# Substitutions at the interface of a minibinder with a DUF2808 protein

The target is a DUF2808 domain-containing protein from Cyanophyceae.

Target sequence: MWKYLGITLGVTTLLTGFASGVLGIQLSDGTNAFEKAPRLLDAITTYSSVRVPAAKYYFTIAVPENAGEPLGKIVIGQRYSPETIRFSPEKTVAFEGTYTNRGKSFTINEAQWDRQFETVTVTFDPPIEPGNTITLGLKPIQNPDYGGVYLFGVTVFPVGENSAGLYLGVGRLHFYQNGDRQ

Starting binder: QKTTAEKAIYEELKSFVREAEANPDGIEGRFLSKPENQELYKEMKKFLKGDPSIDAAELYKRFKKKFNAFLESQ

A model of the two together, with the target as the first chain:
Amino acid sequence: MWKYLGITLGVTTLLTGFASGVLGIQLSDGTNAFEKAPRLLDAITTYSSVRVPAAKYYFTIAVPENAGEPLGKIVIGQRYSPETIRFSPEKTVAFEGTYTNRGKSFTINEAQWDRQFETVTVTFDPPIEPGNTITLGLKPIQNPDYGGVYLFGVTVFPVGENSAGLYLGVGRLHFYQNGDRQ
Amino acid sequence: QKTTAEKAIYEELKSFVREAEANPDGIEGRFLSKPENQELYKEMKKFLKGDPSIDAAELYKRFKKKFNAFLESQ
Repeated sequence: MWKYLGITLGVTTLLTGFASGVLGIQLSDGTNAFEKAPRLLDAITTYSSVRVPAAKYYFTIAVPENAGEPLGKIVIGQRYSPETIRFSPEKTVAFEGTYTNRGKSFTINEAQWDRQFETVTVTFDPPIEPGNTITLGLKPIQNPDYGGVYLFGVTVFPVGENSAGLYLGVGRLHFYQNGDRQ
Repeated sequence: QKTTAEKAIYEELKSFVREAEANPDGIEGRFLSKPENQELYKEMKKFLKGDPSIDAAELYKRFKKKFNAFLESQ
């Protein structure tokens, strides 16, 4: 069940420098890329009952000390979503640390909902420096009508207009019909 | 000139195809090996090669719908 997330996520680090067949880390077209991959550590909801309007969803990402680039953008998409969850991007928050152990707030430059791709894109200015753990808080309008597993794809971009993104895998949220979850 | 959202979808689909081809017996590989998914797989590869005729949003919606159905059947 969780094996799909584990395959795409944090048990594997894309570290240790690059393979022998590629010289130089900088792409030939000048594209910036992470030297060591950020990792998706956790995804949670504050309420798991269907239709709850007060829920918030928190995604925790580690930017390793040797990432080589600051984190510029995060995109959260709905990879597996029995129904589309709509977000209020203006209510997005970001802070250092985890949901339960929060540090300083990070400044969000812009947060946007994309109806066609069903994504929330969040940009940071200043960008998030290597060595930080960041938790991104998204505000859905309400929890979905139907219970079940919802998978959220997470993609990160280093700072810069011409940056290569990196797909980190999925965060998993469970929602339950009222009186259903034991 | 792709939006950030479309770039993120590109990275997700690229990762999915790479995993499917590297591990044909894994969930991604089994999904893309199904006869009913061959047209989708062809379109995904066109998109990853930069074919401008592929509507990225429509492709991604079809991918999610078919993959979601496949996961429910497992």

All structures and effects on binding described here are computed by a model, not measured.

## The contact faces of helices 1 and 4

The first round combines E11Q in helix 1 with A56E and A57M in helix 4. In the starting design, which serves as parent, E11 rests on the target's T155 and G165, A56 on its F117, and A57 on its Q116 and F117. The variant ranks lower and is set aside. Q11 keeps only G165, E56 grazes F117, and M57 retains the alanine's partners. A charged glutamate may be a poor neighbour for the aromatic ring, but no substitution can be singled out.

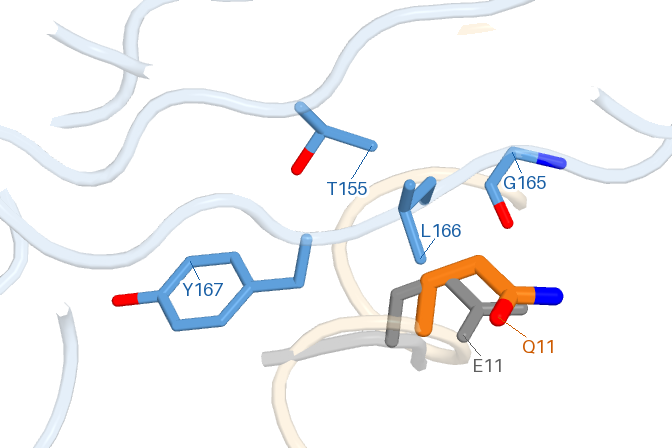
E11Q near the target's T155, G165 and Y167, with the old side chain in gray, the new one in orange and target residues in blue. Dashes in these pictures mark polar contacts in a single prediction; the text follows the consensus of the predictions, so the two can differ.

The second round brings A5V, K64R and E72D. A5 touches the target's D114 and F117, and E72 hydrogen-bonds to its Y80. K64 lies along the target's R79, hydrogen-bonds to the backbone of Q78 and forms a salt bridge with E118. Together the substitutions are predicted to be very harmful. The model cannot place the variant reliably, so there are no new contacts to interpret, although conserving charge at 64 and 72 is evidently not enough.

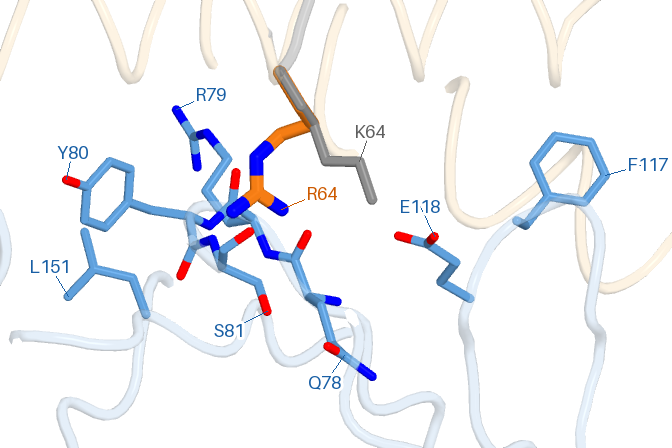
K64R, overlaid on the parent's pose, beside the target's Q78, R79 and E118.

In round three, F16T replaces a helix 1 phenylalanine that only brushes the target's R79. This design is predicted to bind more tightly and becomes the parent. T16 hydrogen-bonds to R79, and the binder's F67 now lies against the same arginine. A small polar side chain may leave the arginine more room to settle, so the gain need not come from the hydrogen bond itself.

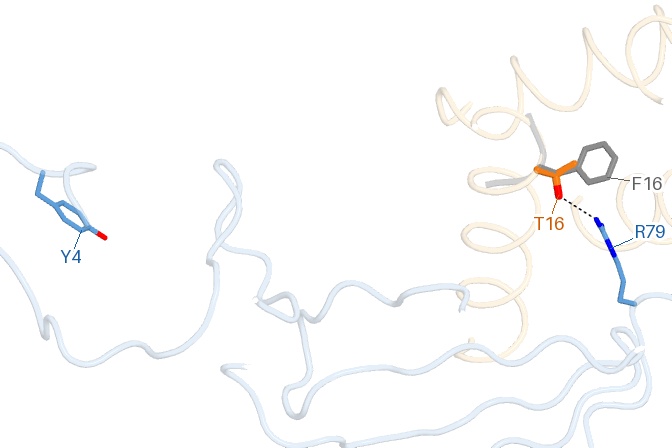
F16T with the target's Y4 and R79.

Round four tests T4P near the start of helix 1, where the threonine hydrogen-bonds to the target's K73 and touches T121 and F157. The substitution is predicted to be harmless but brings no gain, and T4 stays. Proline, which has no hydroxyl, keeps only T121. The target's R79 also exchanges its hydrogen bond with the binder's T16 for one with N68. Neither threonine's hydrogen bond therefore appears essential.

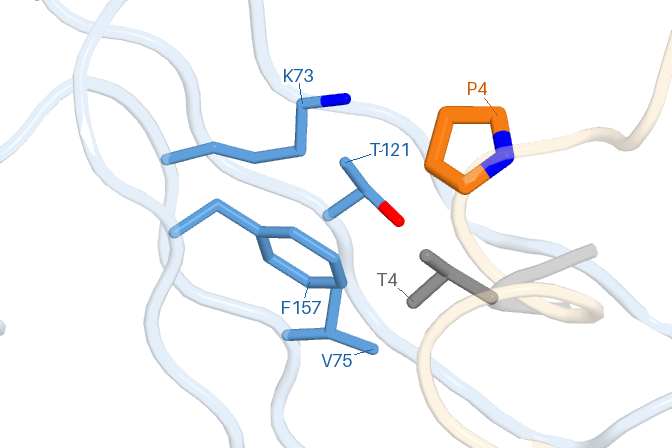
T4P among the target's K73, V75, T121 and F157.

Round five, A57L, enlarges the alanine facing the target's Q116 and F117. The ranking is essentially unchanged, and the parent is retained. Leucine meets the same partners, while the binder's A56 loses F117, A5 loses D114 and T16 loses its bond to R79. This loop seems to accept a larger hydrophobic group without rewarding it.

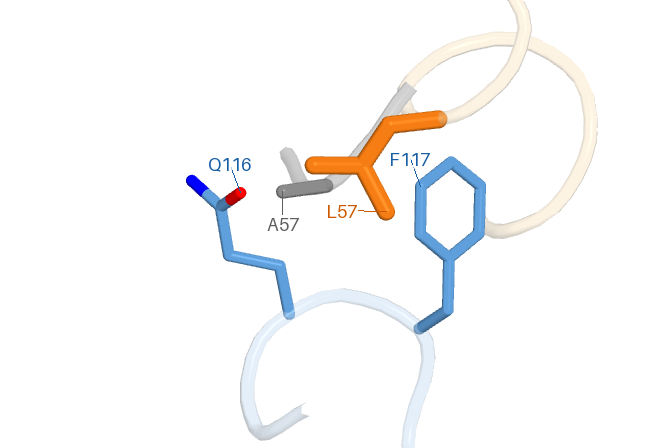
A57L beside the target's Q116 and F117.

In round six, E11A trims the glutamate lying over the target's T155 and G165. The variant ranks level with the parent and is not adopted. A11 touches only G165, which suggests that the charge and the reach to T155 contribute little. Loss of that contact is thus an unlikely explanation for round one.

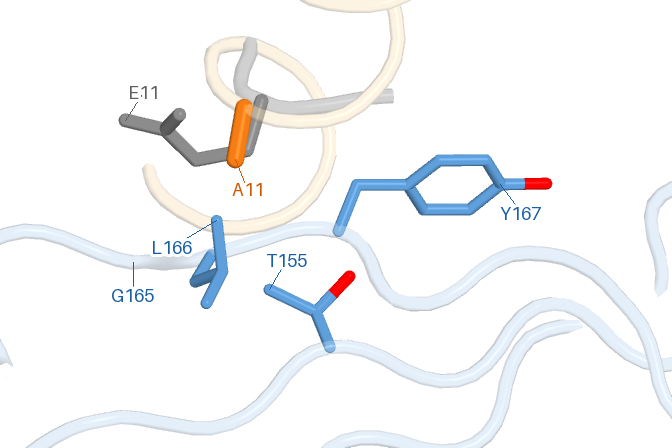
E11A facing the target's T155, G165, L166 and Y167.

## The surroundings of the target's R79

Round seven introduces K64Y, replacing the lysine that engages the target's Q78 backbone, R79 and E118. Predicted binding is much weaker. The tyrosine lies against R79 and Y80 but makes neither the backbone hydrogen bond nor the salt bridge, and the binder shifts on the target. The site probably needs a slender, positively charged side chain that can reach both a carbonyl and a carboxylate.

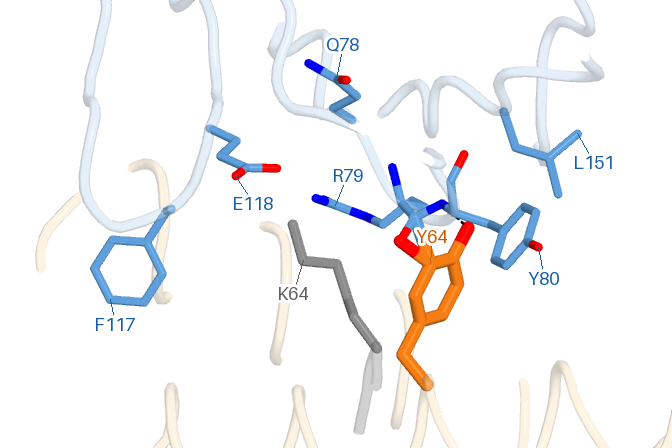
K64Y among the target's Q78, R79, Y80 and E118.

Round eight places aromatic residues in three helices through T4F, E28Y and F63Y. In the parent, T4 contacts the target's K73, T121 and F157, E28 in helix 2 skims R79, and F63 leans on that arginine. The combination ranks far lower. F4 touches K73, F157 and E161, having given up T121 and the hydrogen bond, while both tyrosines lie against R79 and hydrogen-bond to it. These contacts look favorable and do not explain the drop.

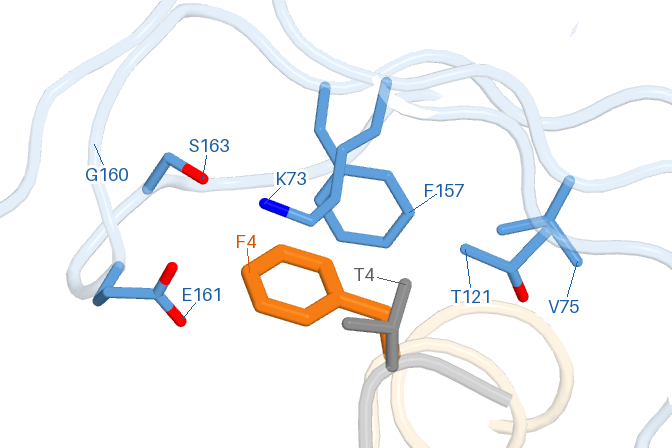
T4F with the target's K73, T121, F157 and E161.

The ninth round, Y60L, alters a helix 4 tyrosine in only glancing contact with the target's Q78, R79 and F117. It is predicted to be harmful. L60 settles against F117, and the binder's A5 loses D114. The tyrosine may fill space or support the binder's fold in a way that its light contacts do not reveal.

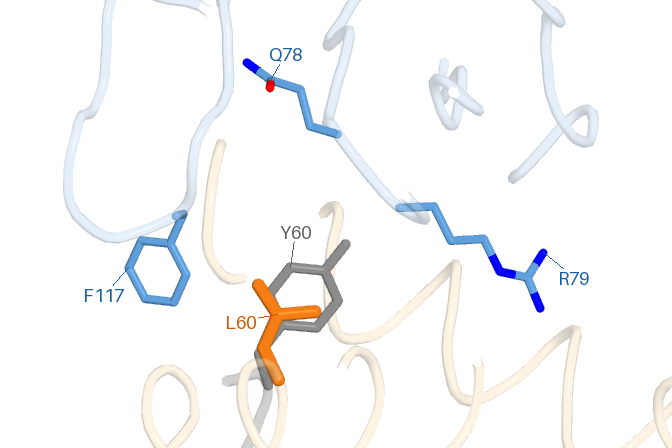
Y60L near the target's Q78, R79 and F117.

In round ten, F67D puts an acid in place of a ring that rests on the target's R79. The predicted effect is neutral, so F67 remains. D67 forms a salt bridge with the arginine, and the binder's T16 loses its hydrogen bond to it. Arginine can pair with either an aromatic face or a carboxylate, and here the two arrangements seem to be of similar value.

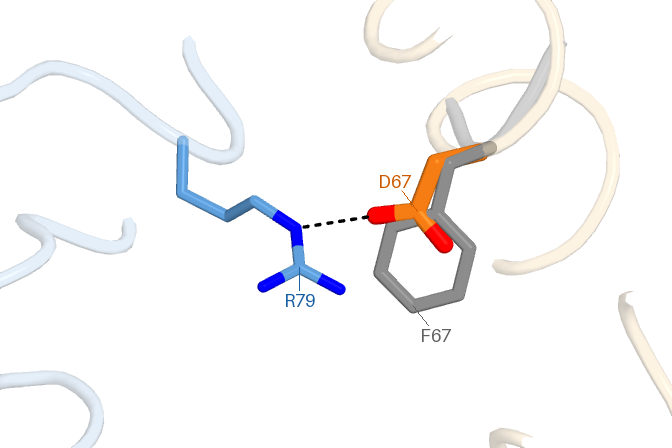
F67D beside the target's R79.

## The target's F117 loop, Y80 and neighbouring strands

Round eleven joins A5L, A56G and N68S. A5 touches the target's D114 and F117, A56 touches F117, and N68 lies against Y80. The variant is predicted to bind much more weakly. L5 extends to T119 and S68 keeps Y80, but G56 has no lasting contact. The binder moves, and its E6 and A57 part from the target's F117 and Q116, respectively. A bulky leucine could displace helix 1, or glycine could loosen helix 4, but these possibilities are not separated.

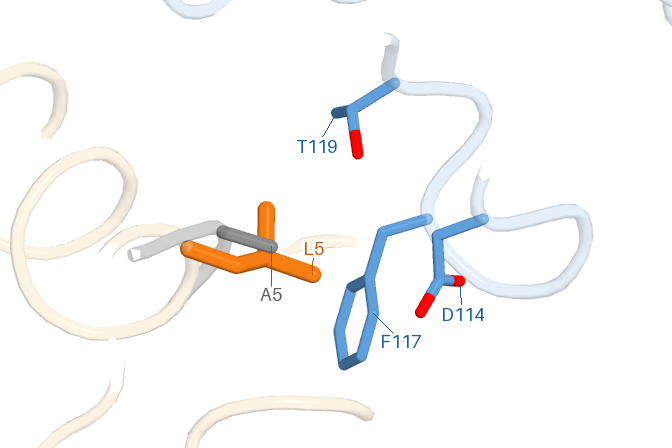
A5L with the target's D114, F117 and T119.

Round twelve modifies helix 4 with F63L, L71H and E72D. F63 contacts the target's R79, while L71 touches its Y80 and E72 just reaches that ring. The set is predicted to be harmless, though no better, and is not kept. L63 leaves the interface, H71 and D72 both hydrogen-bond to Y80, and the binder's E28 forms a salt bridge with R79. The polar gains may offset the lost packing. Since E72D is tolerated here, A5V or K64R becomes the likelier source of the drop in round two.

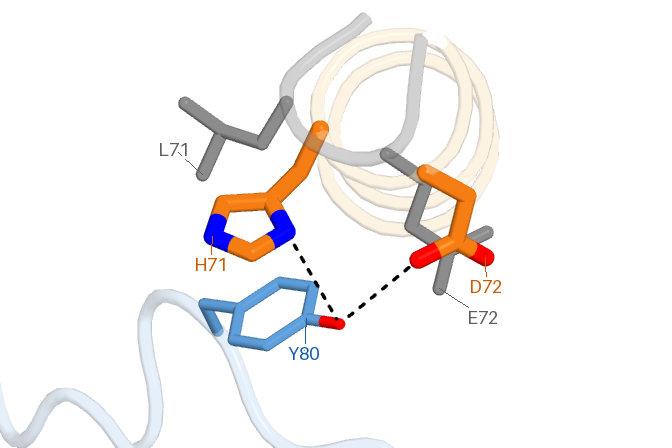
L71H and E72D around the target's Y80.

Round thirteen combines T4R, E12I and L71E. T4 hydrogen-bonds to the target's K73, E12 forms a salt bridge with its R79 and touches Y167, and L71 contacts its Y80. This design ranks far below the parent, and the model finds no dependable binding arrangement. Isoleucine cannot maintain the salt bridge, and an arginine beside K73 could be repelled, but either explanation is conjecture.

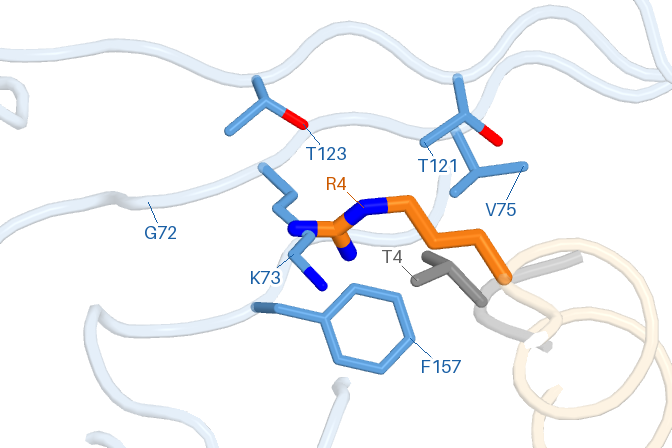
T4R, superimposed on the parent's pose, near the target's K73, T121 and F157.

In round fourteen, A5P accompanies E11A and A57L. The original residues touch the target's D114 and F117 (A5), T155 and G165 (E11), and Q116 and F117 (A57). The combination is predicted to be helpful, and all three pass into the new parent. P5 rests on F117, A11 on G165 and L166, and L57 on Q116 and F117. The binder's N68 gains a hydrogen bond to the backbone of R79, while T16 loses its bond to that residue. Proline is often accommodated in a helix's first turn and pairs well with aromatic rings. It is a plausible contributor, since the other substitutions are neutral alone, but it is never tested separately and the benefit may require the combination.

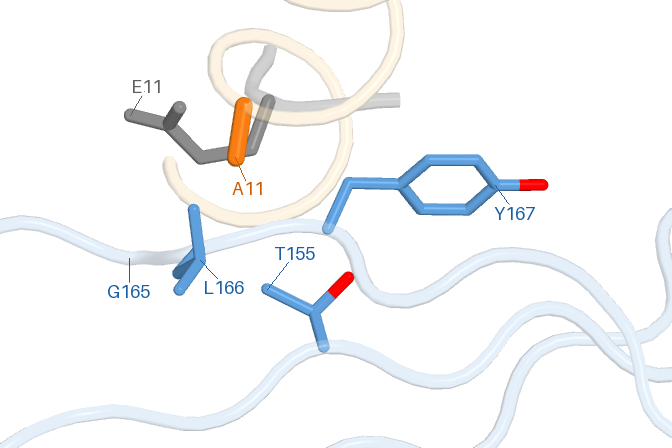
E11A with the target's T155, G165 and L166.

Round fifteen applies T4S, E12S and Y60W. T4 contacts the target's K73, T121 and F157, E12 pairs with its R79 and touches Y167, and Y60 lies at the edge of R79. The result is predicted to be strongly harmful. S4 keeps K73 and T121 but loses F157, S12 offers R79 a neutral hydrogen bond in place of the salt bridge, and W60 presses against that arginine. The binder shifts, its F67 leaves R79, and its N68 loses the backbone bond. Loss of the acid at 12 would also fit round thirteen, although crowding by tryptophan may contribute.

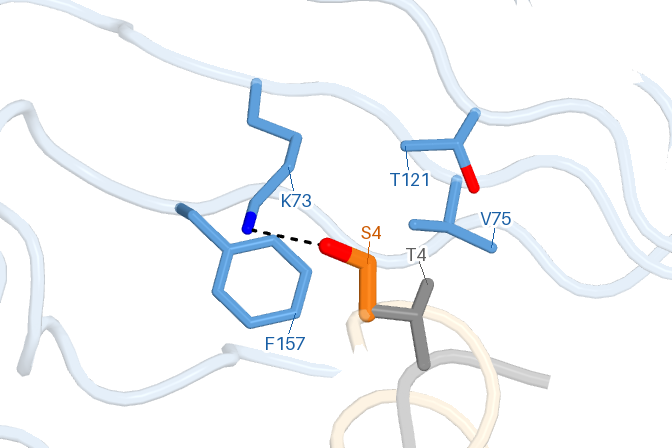
T4S among the target's K73, V75, T121 and F157.

## What the target asks of a binder

The best design is that of round fourteen, carrying A5P, E11A, F16T and A57L. It ranks far higher than the starting design, and its interface is predicted with confidence.

Final binder: QKTTPEKAIYAELKSTVREAEANPDGIEGRFLSKPENQELYKEMKKFLKGDPSIDALELYKRFKKKFNAFLESQ

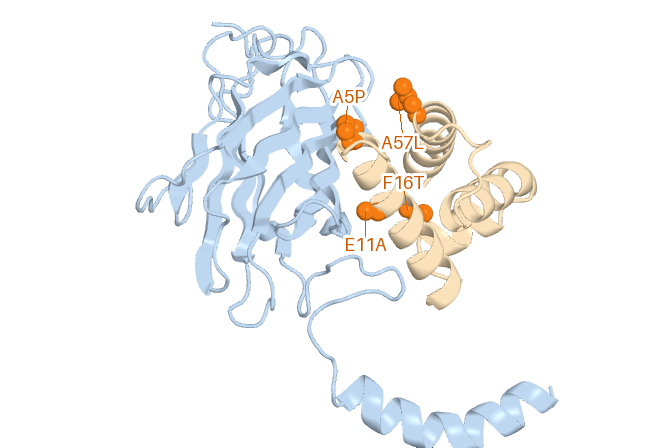
The final complex, with the target in pale blue, the binder in pale orange and side chains that differ from the start as orange spheres.

The predictions favor a binder that secures the target's R79 region with complementary charges. Lysine at binder position 64, reaching E118 and the Q78 backbone, has the clearest support. Glutamate at 12, paired with R79, is also favored, although it is only ever replaced alongside other residues. Nearby, threonine is preferred to phenylalanine at 16 and tyrosine to leucine at 60, while 67 accepts either phenylalanine or aspartate.

The modelled interface also relies on close packing. The binder's P5, E6, I9 and L57 surround the target's F117, and its T4, K7, A8, A11 and S15 follow the surface from K73 to Y167. Compact residues suit positions 4, 5 and 11, and the binder's N68 and E72 supply polar contacts at the target's R79 and Y80.

The predictions argue against an aromatic residue at 64. Less directly, they discourage removing the acid at 12, placing large side chains at 4 or 5, and replacing alanine at 56. Extra hydrogen bonds to R79 do not by themselves signal tighter predicted binding.